Engineer: The target is Arabidopsis thaliana prefoldin subunit 5: MASSSSRGEMEKMGIDQLKALKEQADLEVNLLQDSLNNIRTATVRLDAAAAALNDLSLRPQGKKMLVPLTASLYVPGTLDEADKVLVDIGTGYFIEKTMDDGKDYCQRKINLLKSNFDQLFEVAAKKKSVADEAGMVLQAKVKQLTAATTS

The starting minibinder is: SSSSRARAKSKARRKLDAAQSKAERALDKAVRNGIISSSERENLKKTLRVLYSGARNSVKDASSDDQIDSAVKFVIKYAKILLPAMGAPIQ

Analyst: All structures and binding effects here are computed predictions, with nothing measured.

Engineer: The first step makes the binder mutations Asn57Leu, Ser58Arg, Asp61Leu and Pro84Asn. Pro84 grazes target Lys109, and the others have no steady contact. Hypothetically, would binding be worse or better?

Analyst: Better, by prediction, so this becomes the parent sequence. Leu57 packs against target Ala20 and Gln24, and Leu61 against target Gln17. Arg58 forms a salt bridge with target Glu28, though near the target's like-charged Lys127, while Asn84 makes only light contact. The pose shifts and helix 3 loses some contacts. Added packing along helix 2 probably helps, but no mutation is isolated.

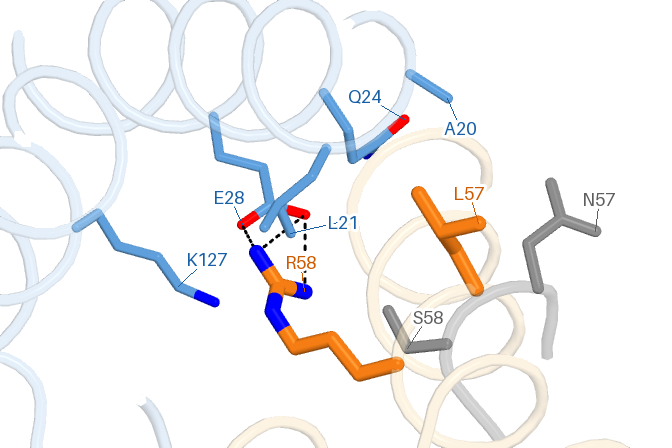
Asn57Leu and Ser58Arg, with old side chains gray, new ones orange, and target residues including Ala20, Gln24 and Glu28 blue. In every panel, a dashed line is a polar contact in that particular model; the text counts only contacts that most of the models share.

Engineer: Binder Phe74 rests on target Val123 and Lys127, and Met86 brushes target Asn38 and Ile39. Is Phe74Glu with Met86Phe affinity-enhancing, affinity-reducing or neutral?

Analyst: Strongly affinity-enhancing in the model, and both join the parent sequence. Phe86 lies against target Ser35, Asn38 and Ile39, where a rigid ring may sit better than methionine. Glu74 has no steady contact, but the credit cannot be divided.

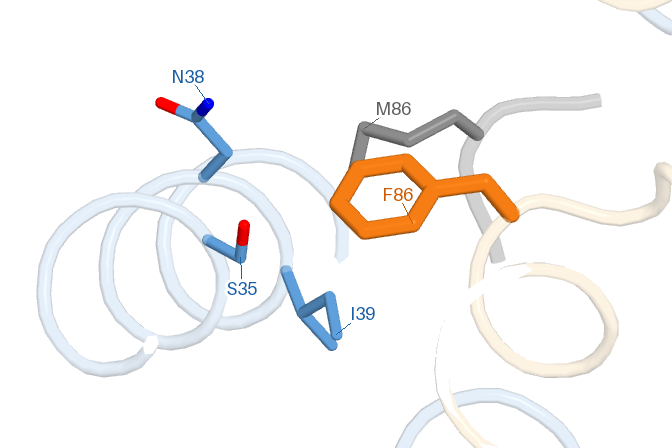
Met86Phe beside target Ser35, Asn38 and Ile39.

Engineer: Binder Thr47 touches target Leu31, and Gly54 skims target Gln24 and Glu28. Would Thr47Leu with Gly54Ser lose grip?

Analyst: Yes, its predicted grip loosens. Leu47 adds target Leu32, and Ser54 hydrogen-bonds to target Gln24 and Glu28, but binder Val50 and Leu57 lose their hold on that glutamine. A side chain at 54 may crowd them off.

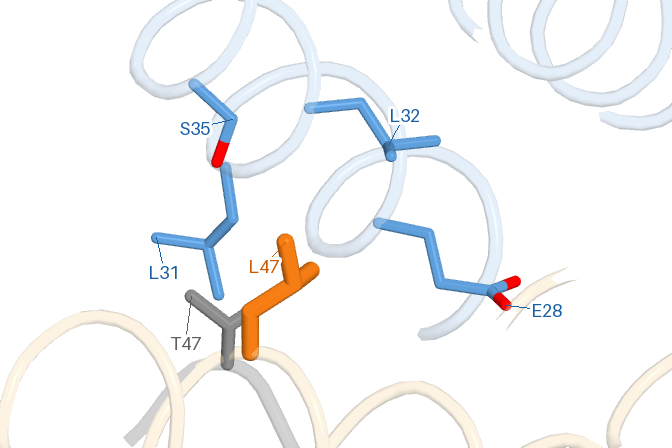
Thr47Leu near target Leu31 and Leu32.

Engineer: Should Gly54Ser with Leu57Asn, replacing the leucine on target Ala20 and Gln24, be considered a gain-of-binding variant?

Analyst: No, it is predicted to lose much binding. Ser54 makes a backbone hydrogen bond to target Gln24, which Asn57 hardly reaches. The pose shifts, and despite new loop hydrogen bonds, binder Val50 leaves target Gln24, Leu27 and Glu28. Lost helix packing is the likely cost.

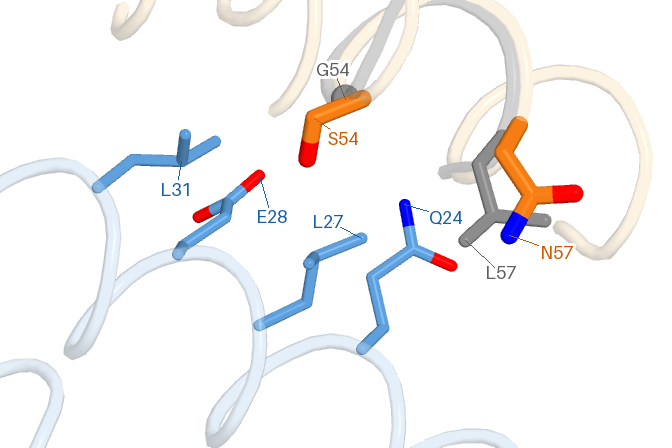
Gly54Ser and Leu57Asn near target Gln24 and Glu28, with the old binder laid onto the new pose.

Engineer: Are Ser1Gly, Val50Ser, Leu57Asn and Ile81Gln together harmful or helpful? Ser1 has no steady contact, Val50 packs against target Leu27, Glu28 and Leu31, and Ile81 against target Gln119 and Leu120.

Analyst: Very harmful, by prediction, with no reliable bound arrangement. Making these hydrophobic contacts polar probably removes too much packing.

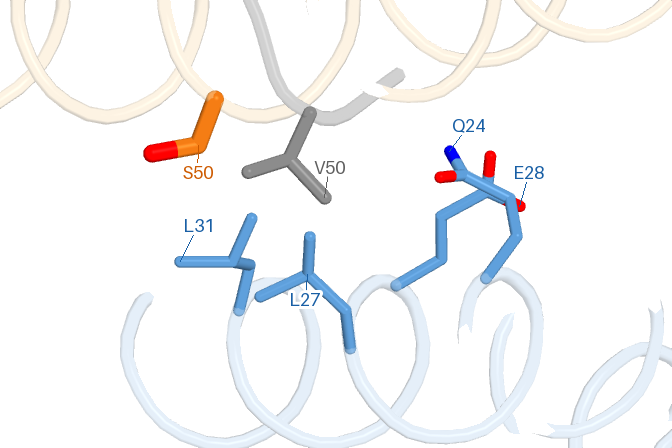
Val50Ser beside target Leu27, Glu28 and Leu31.

Engineer: Binder Ala85 sits against target Ile39 and Asn116. Would Ala85Tyr, with Gly54Val at the lightly touching glycine, bind worse or better?

Analyst: Far worse in the model, which cannot place the binder with confidence. Both mutations add bulk where room may be scarce.

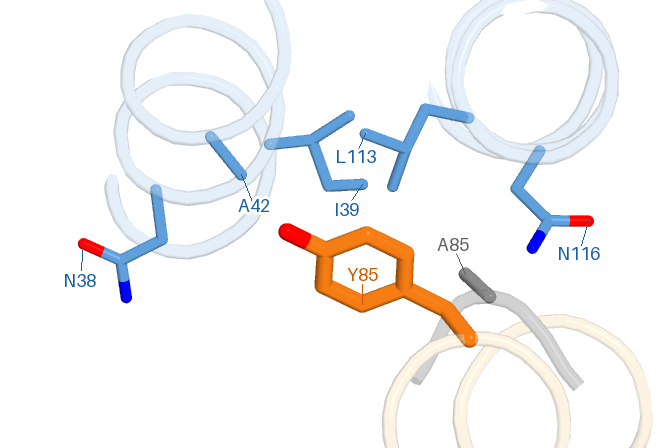
Ala85Tyr near target Ile39 and Asn116.

Engineer: Classify Ala8Ser, Gly54Ser, Leu57Val and Asn84Ser together. Ala8 has no steady partner, and the backbone of Asn84 hydrogen-bonds to target Asn116.

Analyst: Strongly affinity-reducing, as computed. Ser54 engages target Gln24 and Glu28, Ser84 touches only lightly, and Ser8 stays clear. Val57 loses steady contact, and binder Leu51 and Leu61 lose packing too. Valine may lack leucine's reach.

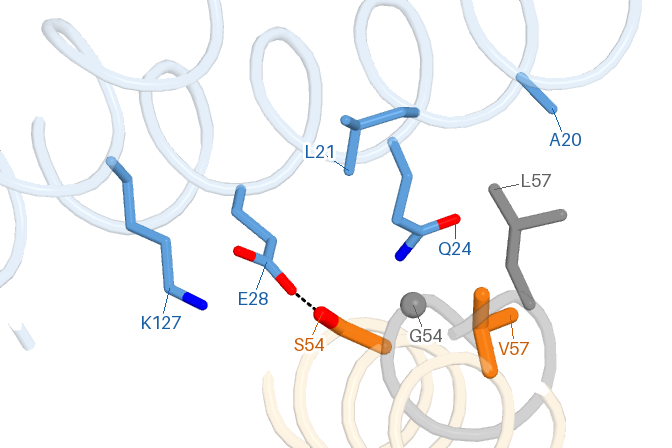
Gly54Ser and Leu57Val near target Ala20, Gln24 and Glu28.

Engineer: Binder Leu51 leans on target Glu28 and Leu32. Would Leu51Tyr lose grip?

Analyst: Yes, its grip is expected to loosen. Tyr51 keeps only target Leu32. Binder Arg58 gains a salt bridge to target Glu28, but binder Phe86 comes off target Ile39. The ring probably fits this spot less well.

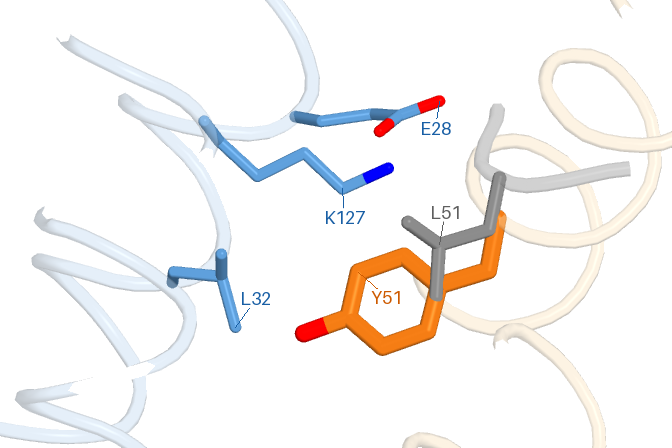
Leu51Tyr beside target Glu28, Leu32 and Lys127.

Engineer: Binder Ser53 just reaches target Gln24. Does Ser53His with Ala85Tyr gain binding?

Analyst: No, it loses predicted binding. His53 remains marginal, while Tyr85 meets target Ile39 and Leu113 and hydrogen-bonds to the backbone of target Asn38. The pose shifts and binder Phe86 loses target Asn38 and Ile39, suggesting that tyrosine displaces its neighbor.

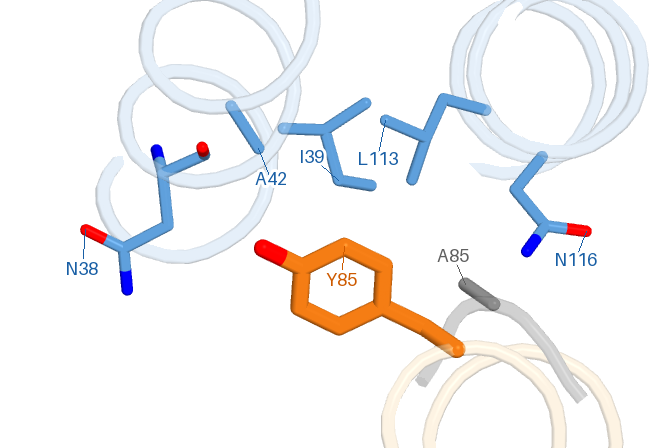
Ala85Tyr among target Asn38, Ile39 and Leu113.

Engineer: Are Asn33Tyr, Thr47Ile, Gly54Asn and Phe86Glu harmful or helpful? Asn33 has no steady contact, Thr47 meets target Leu31, and Phe86 covers target Ser35, Asn38 and Ile39.

Analyst: Very harmful to the modelled complex. Ile47 and Glu86 make only glancing contact, and Tyr33 stays clear. Asn54 hydrogen-bonds to target Gln24 and Glu28, while binder Val50 loses both. The new bonds apparently cannot repay the lost packing.

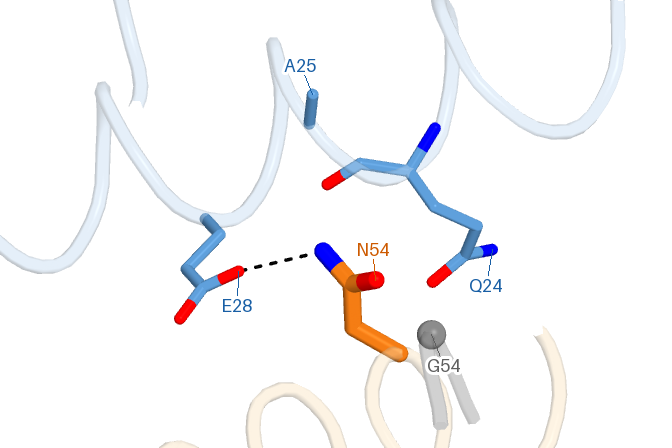
Gly54Asn beside target Gln24, Ala25 and Glu28.

Engineer: The backbone of binder Gly34, in a loop, hydrogen-bonds to target Thr91. Would Gly34Phe bind worse or better?

Analyst: Neither, by prediction, so the parent sequence stands. Phe34 rests on target Ile89 and Tyr93, perhaps an even trade for the hydrogen bond.

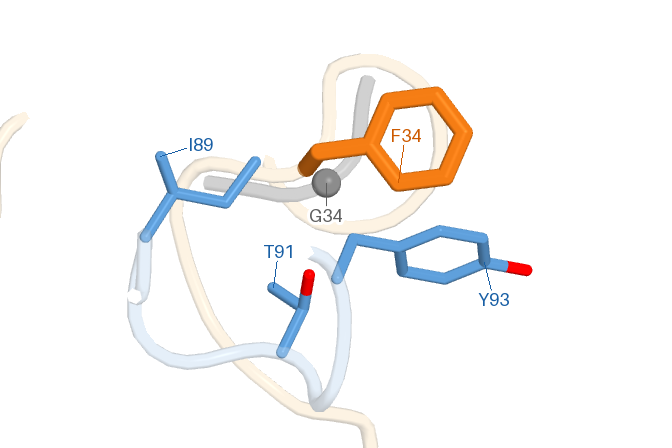
Gly34Phe near target Ile89, Thr91 and Tyr93.

Engineer: Classify Phe86Leu, which removes the ring from target Ser35, Asn38 and Ile39.

Analyst: Neutral for predicted affinity, and not kept. Leu86 only skims target Asn38 and Ile39, while binder Ile35 gains contact with target Thr91, which may compensate.

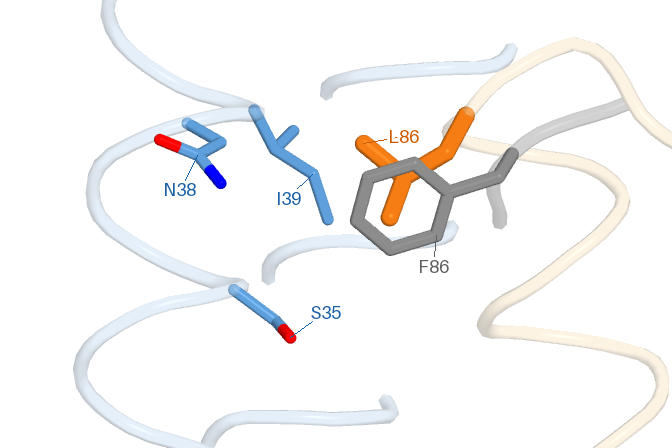
Phe86Leu beside target Ser35, Asn38 and Ile39.

Engineer: Would Leu51Lys with Asn84Leu lose grip? The old leucine touches target Glu28 and Leu32, and the asparagine target Asn116.

Analyst: Yes, its computed grip loosens greatly, leaving no dependable pose. A charge beside target Leu32 may be costly, though Asn84Leu could contribute.

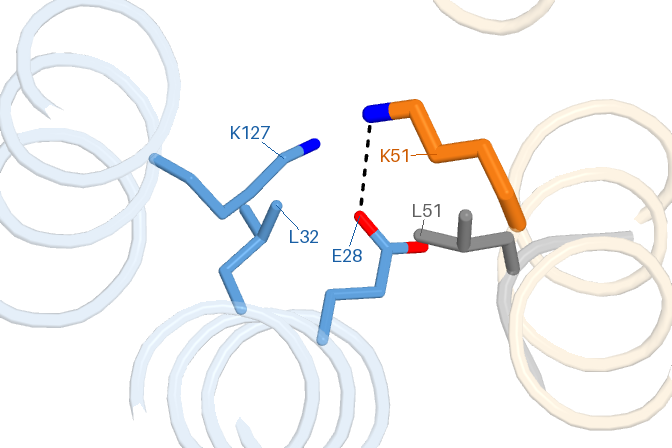
Leu51Lys near target Glu28, Leu32 and Lys127.

Engineer: Binder Gln67 lies against target Glu9. Is Gln67Asp a gain-of-binding variant?

Analyst: No, predicted binding is neutral, and Gln67 stays. Asp67 touches target Ser4 and Glu9, bringing like charges close. New contacts from binder Ile35 and Glu40 may offset that repulsion.

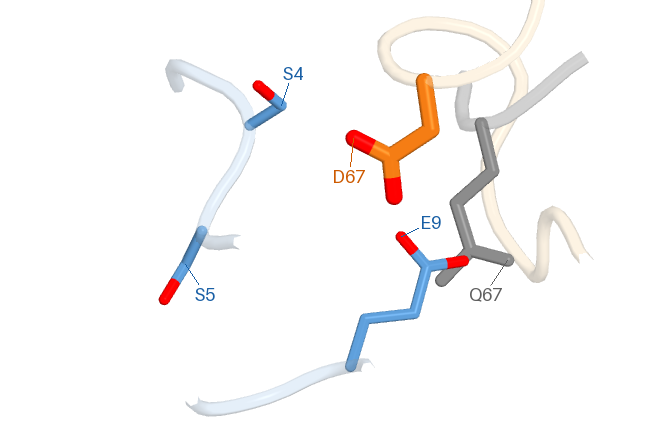
Gln67Asp beside target Ser4, Ser5 and Glu9.

Engineer: Is Val50Tyr with Leu57Val harmful or helpful? The old residues cover the target helix from Ala20 to Leu31.

Analyst: Very harmful, as modelled. Tyr50 keeps most of valine's contacts but loses target Glu28, and Val57 has no steady partner. Shortening residue 57 is again a plausible cause, though not isolated.

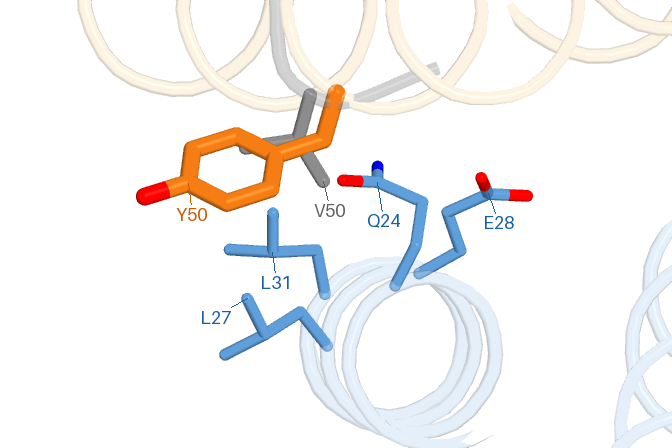
Val50Tyr near target Gln24, Leu27 and Leu31.

Engineer: Val50Tyr, Ser53His, Gly54Thr and Leu57Asp all replace residues around target Gln24. Would binding be worse or better?

Analyst: Far worse, by prediction, and no trustworthy pose emerges. Added bulk and a charge in place of leucine probably spoil the fit of helix 2.

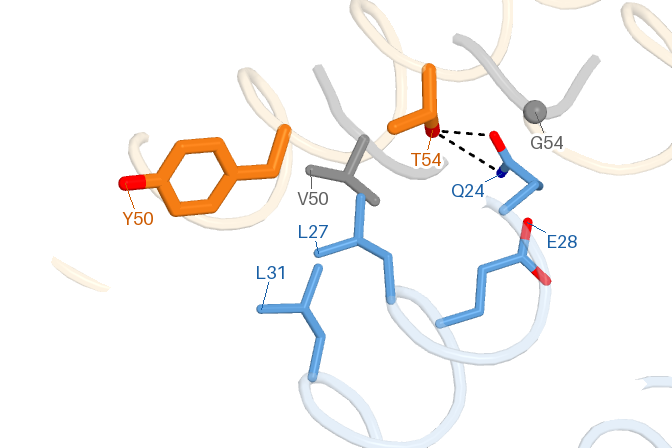
Val50Tyr and Gly54Thr near target Gln24, Leu27 and Glu28.

Engineer: Classify Leu51Asn, which replaces the leucine on target Glu28 and Leu32.

Analyst: Affinity-reducing in the model. Asn51 keeps target Glu28 and hydrogen-bonds to target Lys127, but gives up target Leu32. Salt bridges form elsewhere, while binder Phe86 loses target Ile39. Leucine's size and hydrophobicity both seem to matter.

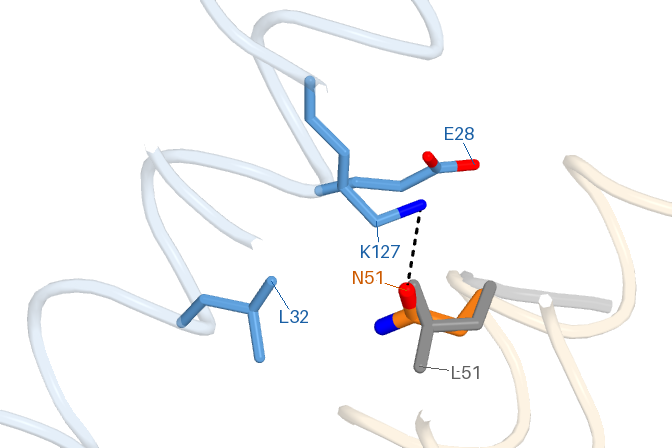
Leu51Asn beside target Glu28, Leu32 and Lys127.

Engineer: Binder Tyr78 presses on target Val123 and Lys127. Would Tyr78Thr lose grip?

Analyst: No, its predicted grip tightens, and the mutation joins the parent sequence. Thr78 only grazes target Leu32, Leu120 and Val123, so contacts do not explain the gain. A smaller residue may let helix 3 settle more comfortably.

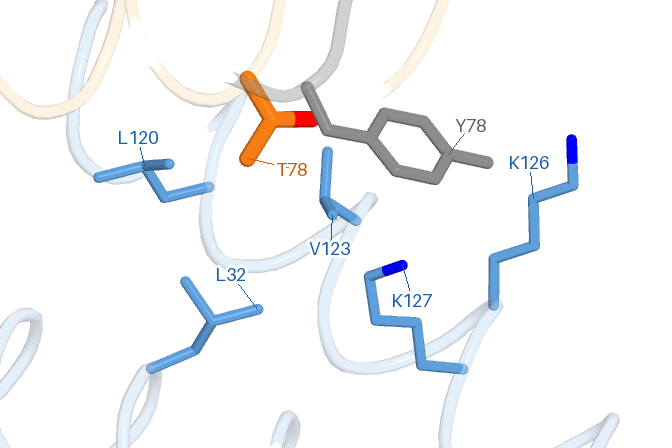
Tyr78Thr among target Leu32, Leu120, Val123 and Lys127.

Engineer: Binder Gln67 now hydrogen-bonds to target Glu9. Should Gln67Tyr be considered a gain of binding?

Analyst: No, computed binding is about the same, so it is not kept. Tyr67 lies against target Ser6 and Glu9. Hydrogen bonds appear elsewhere, but binder Ile81 loses target Asn116, and these changes may cancel.

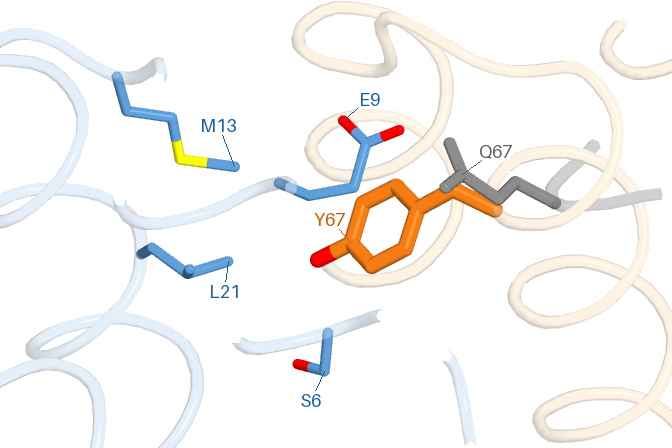
Gln67Tyr near target Ser6 and Glu9.

Engineer: Which design ranks best overall?

Analyst: The one carrying Asn57Leu, Ser58Arg, Asp61Leu, Phe74Glu, Tyr78Thr, Pro84Asn and Met86Phe. It has a confidently modelled interface and is predicted to bind far better than the start.

Its sequence is: SSSSRARAKSKARRKLDAAQSKAERALDKAVRNGIISSSERENLKKTLRVLYSGARLRVKLASSDDQIDSAVKEVIKTAKILLNAFGAPIQ

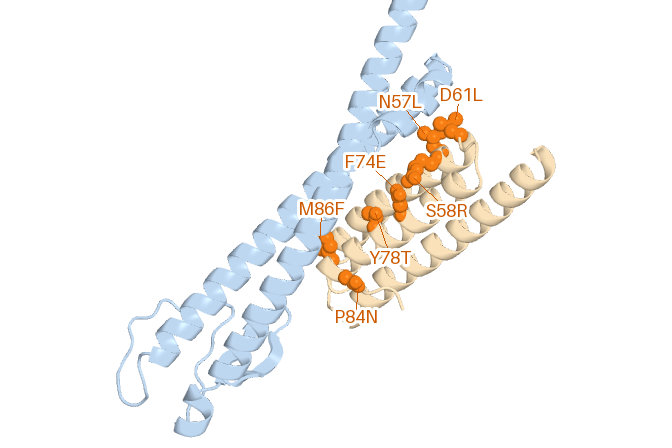
The final complex, with the target pale blue, the binder pale orange, and side chains that differ from the start as orange spheres.

Engineer: What does this target want from a binder?

Analyst: The predictions favor a stripe of aliphatic side chains on binder helix 2. Val50 and Leu51 cover target Leu27, Glu28, Leu31 and Leu32, Leu57 meets target Ala20 and Gln24, and Leu61 meets target Met13 and Gln17. Leu51 has the most direct support. Every variant replacing Gly54 or Leu57 ranks lower, though always with other mutations present.

On binder helix 3, they favor hydrophobic Ile81 and Leu82 against target Leu120, a small Ala85, and phenylalanine or leucine at 86 near target Asn38 and Ile39. Threonine is preferred to tyrosine at 78, while binder positions 34 and 67 tolerate the changes tried.

They disfavor bulk at binder positions 54 and 85, polar or charged replacements for the central hydrophobic residues, and extra hydrogen bonds that come at the expense of packing between helices.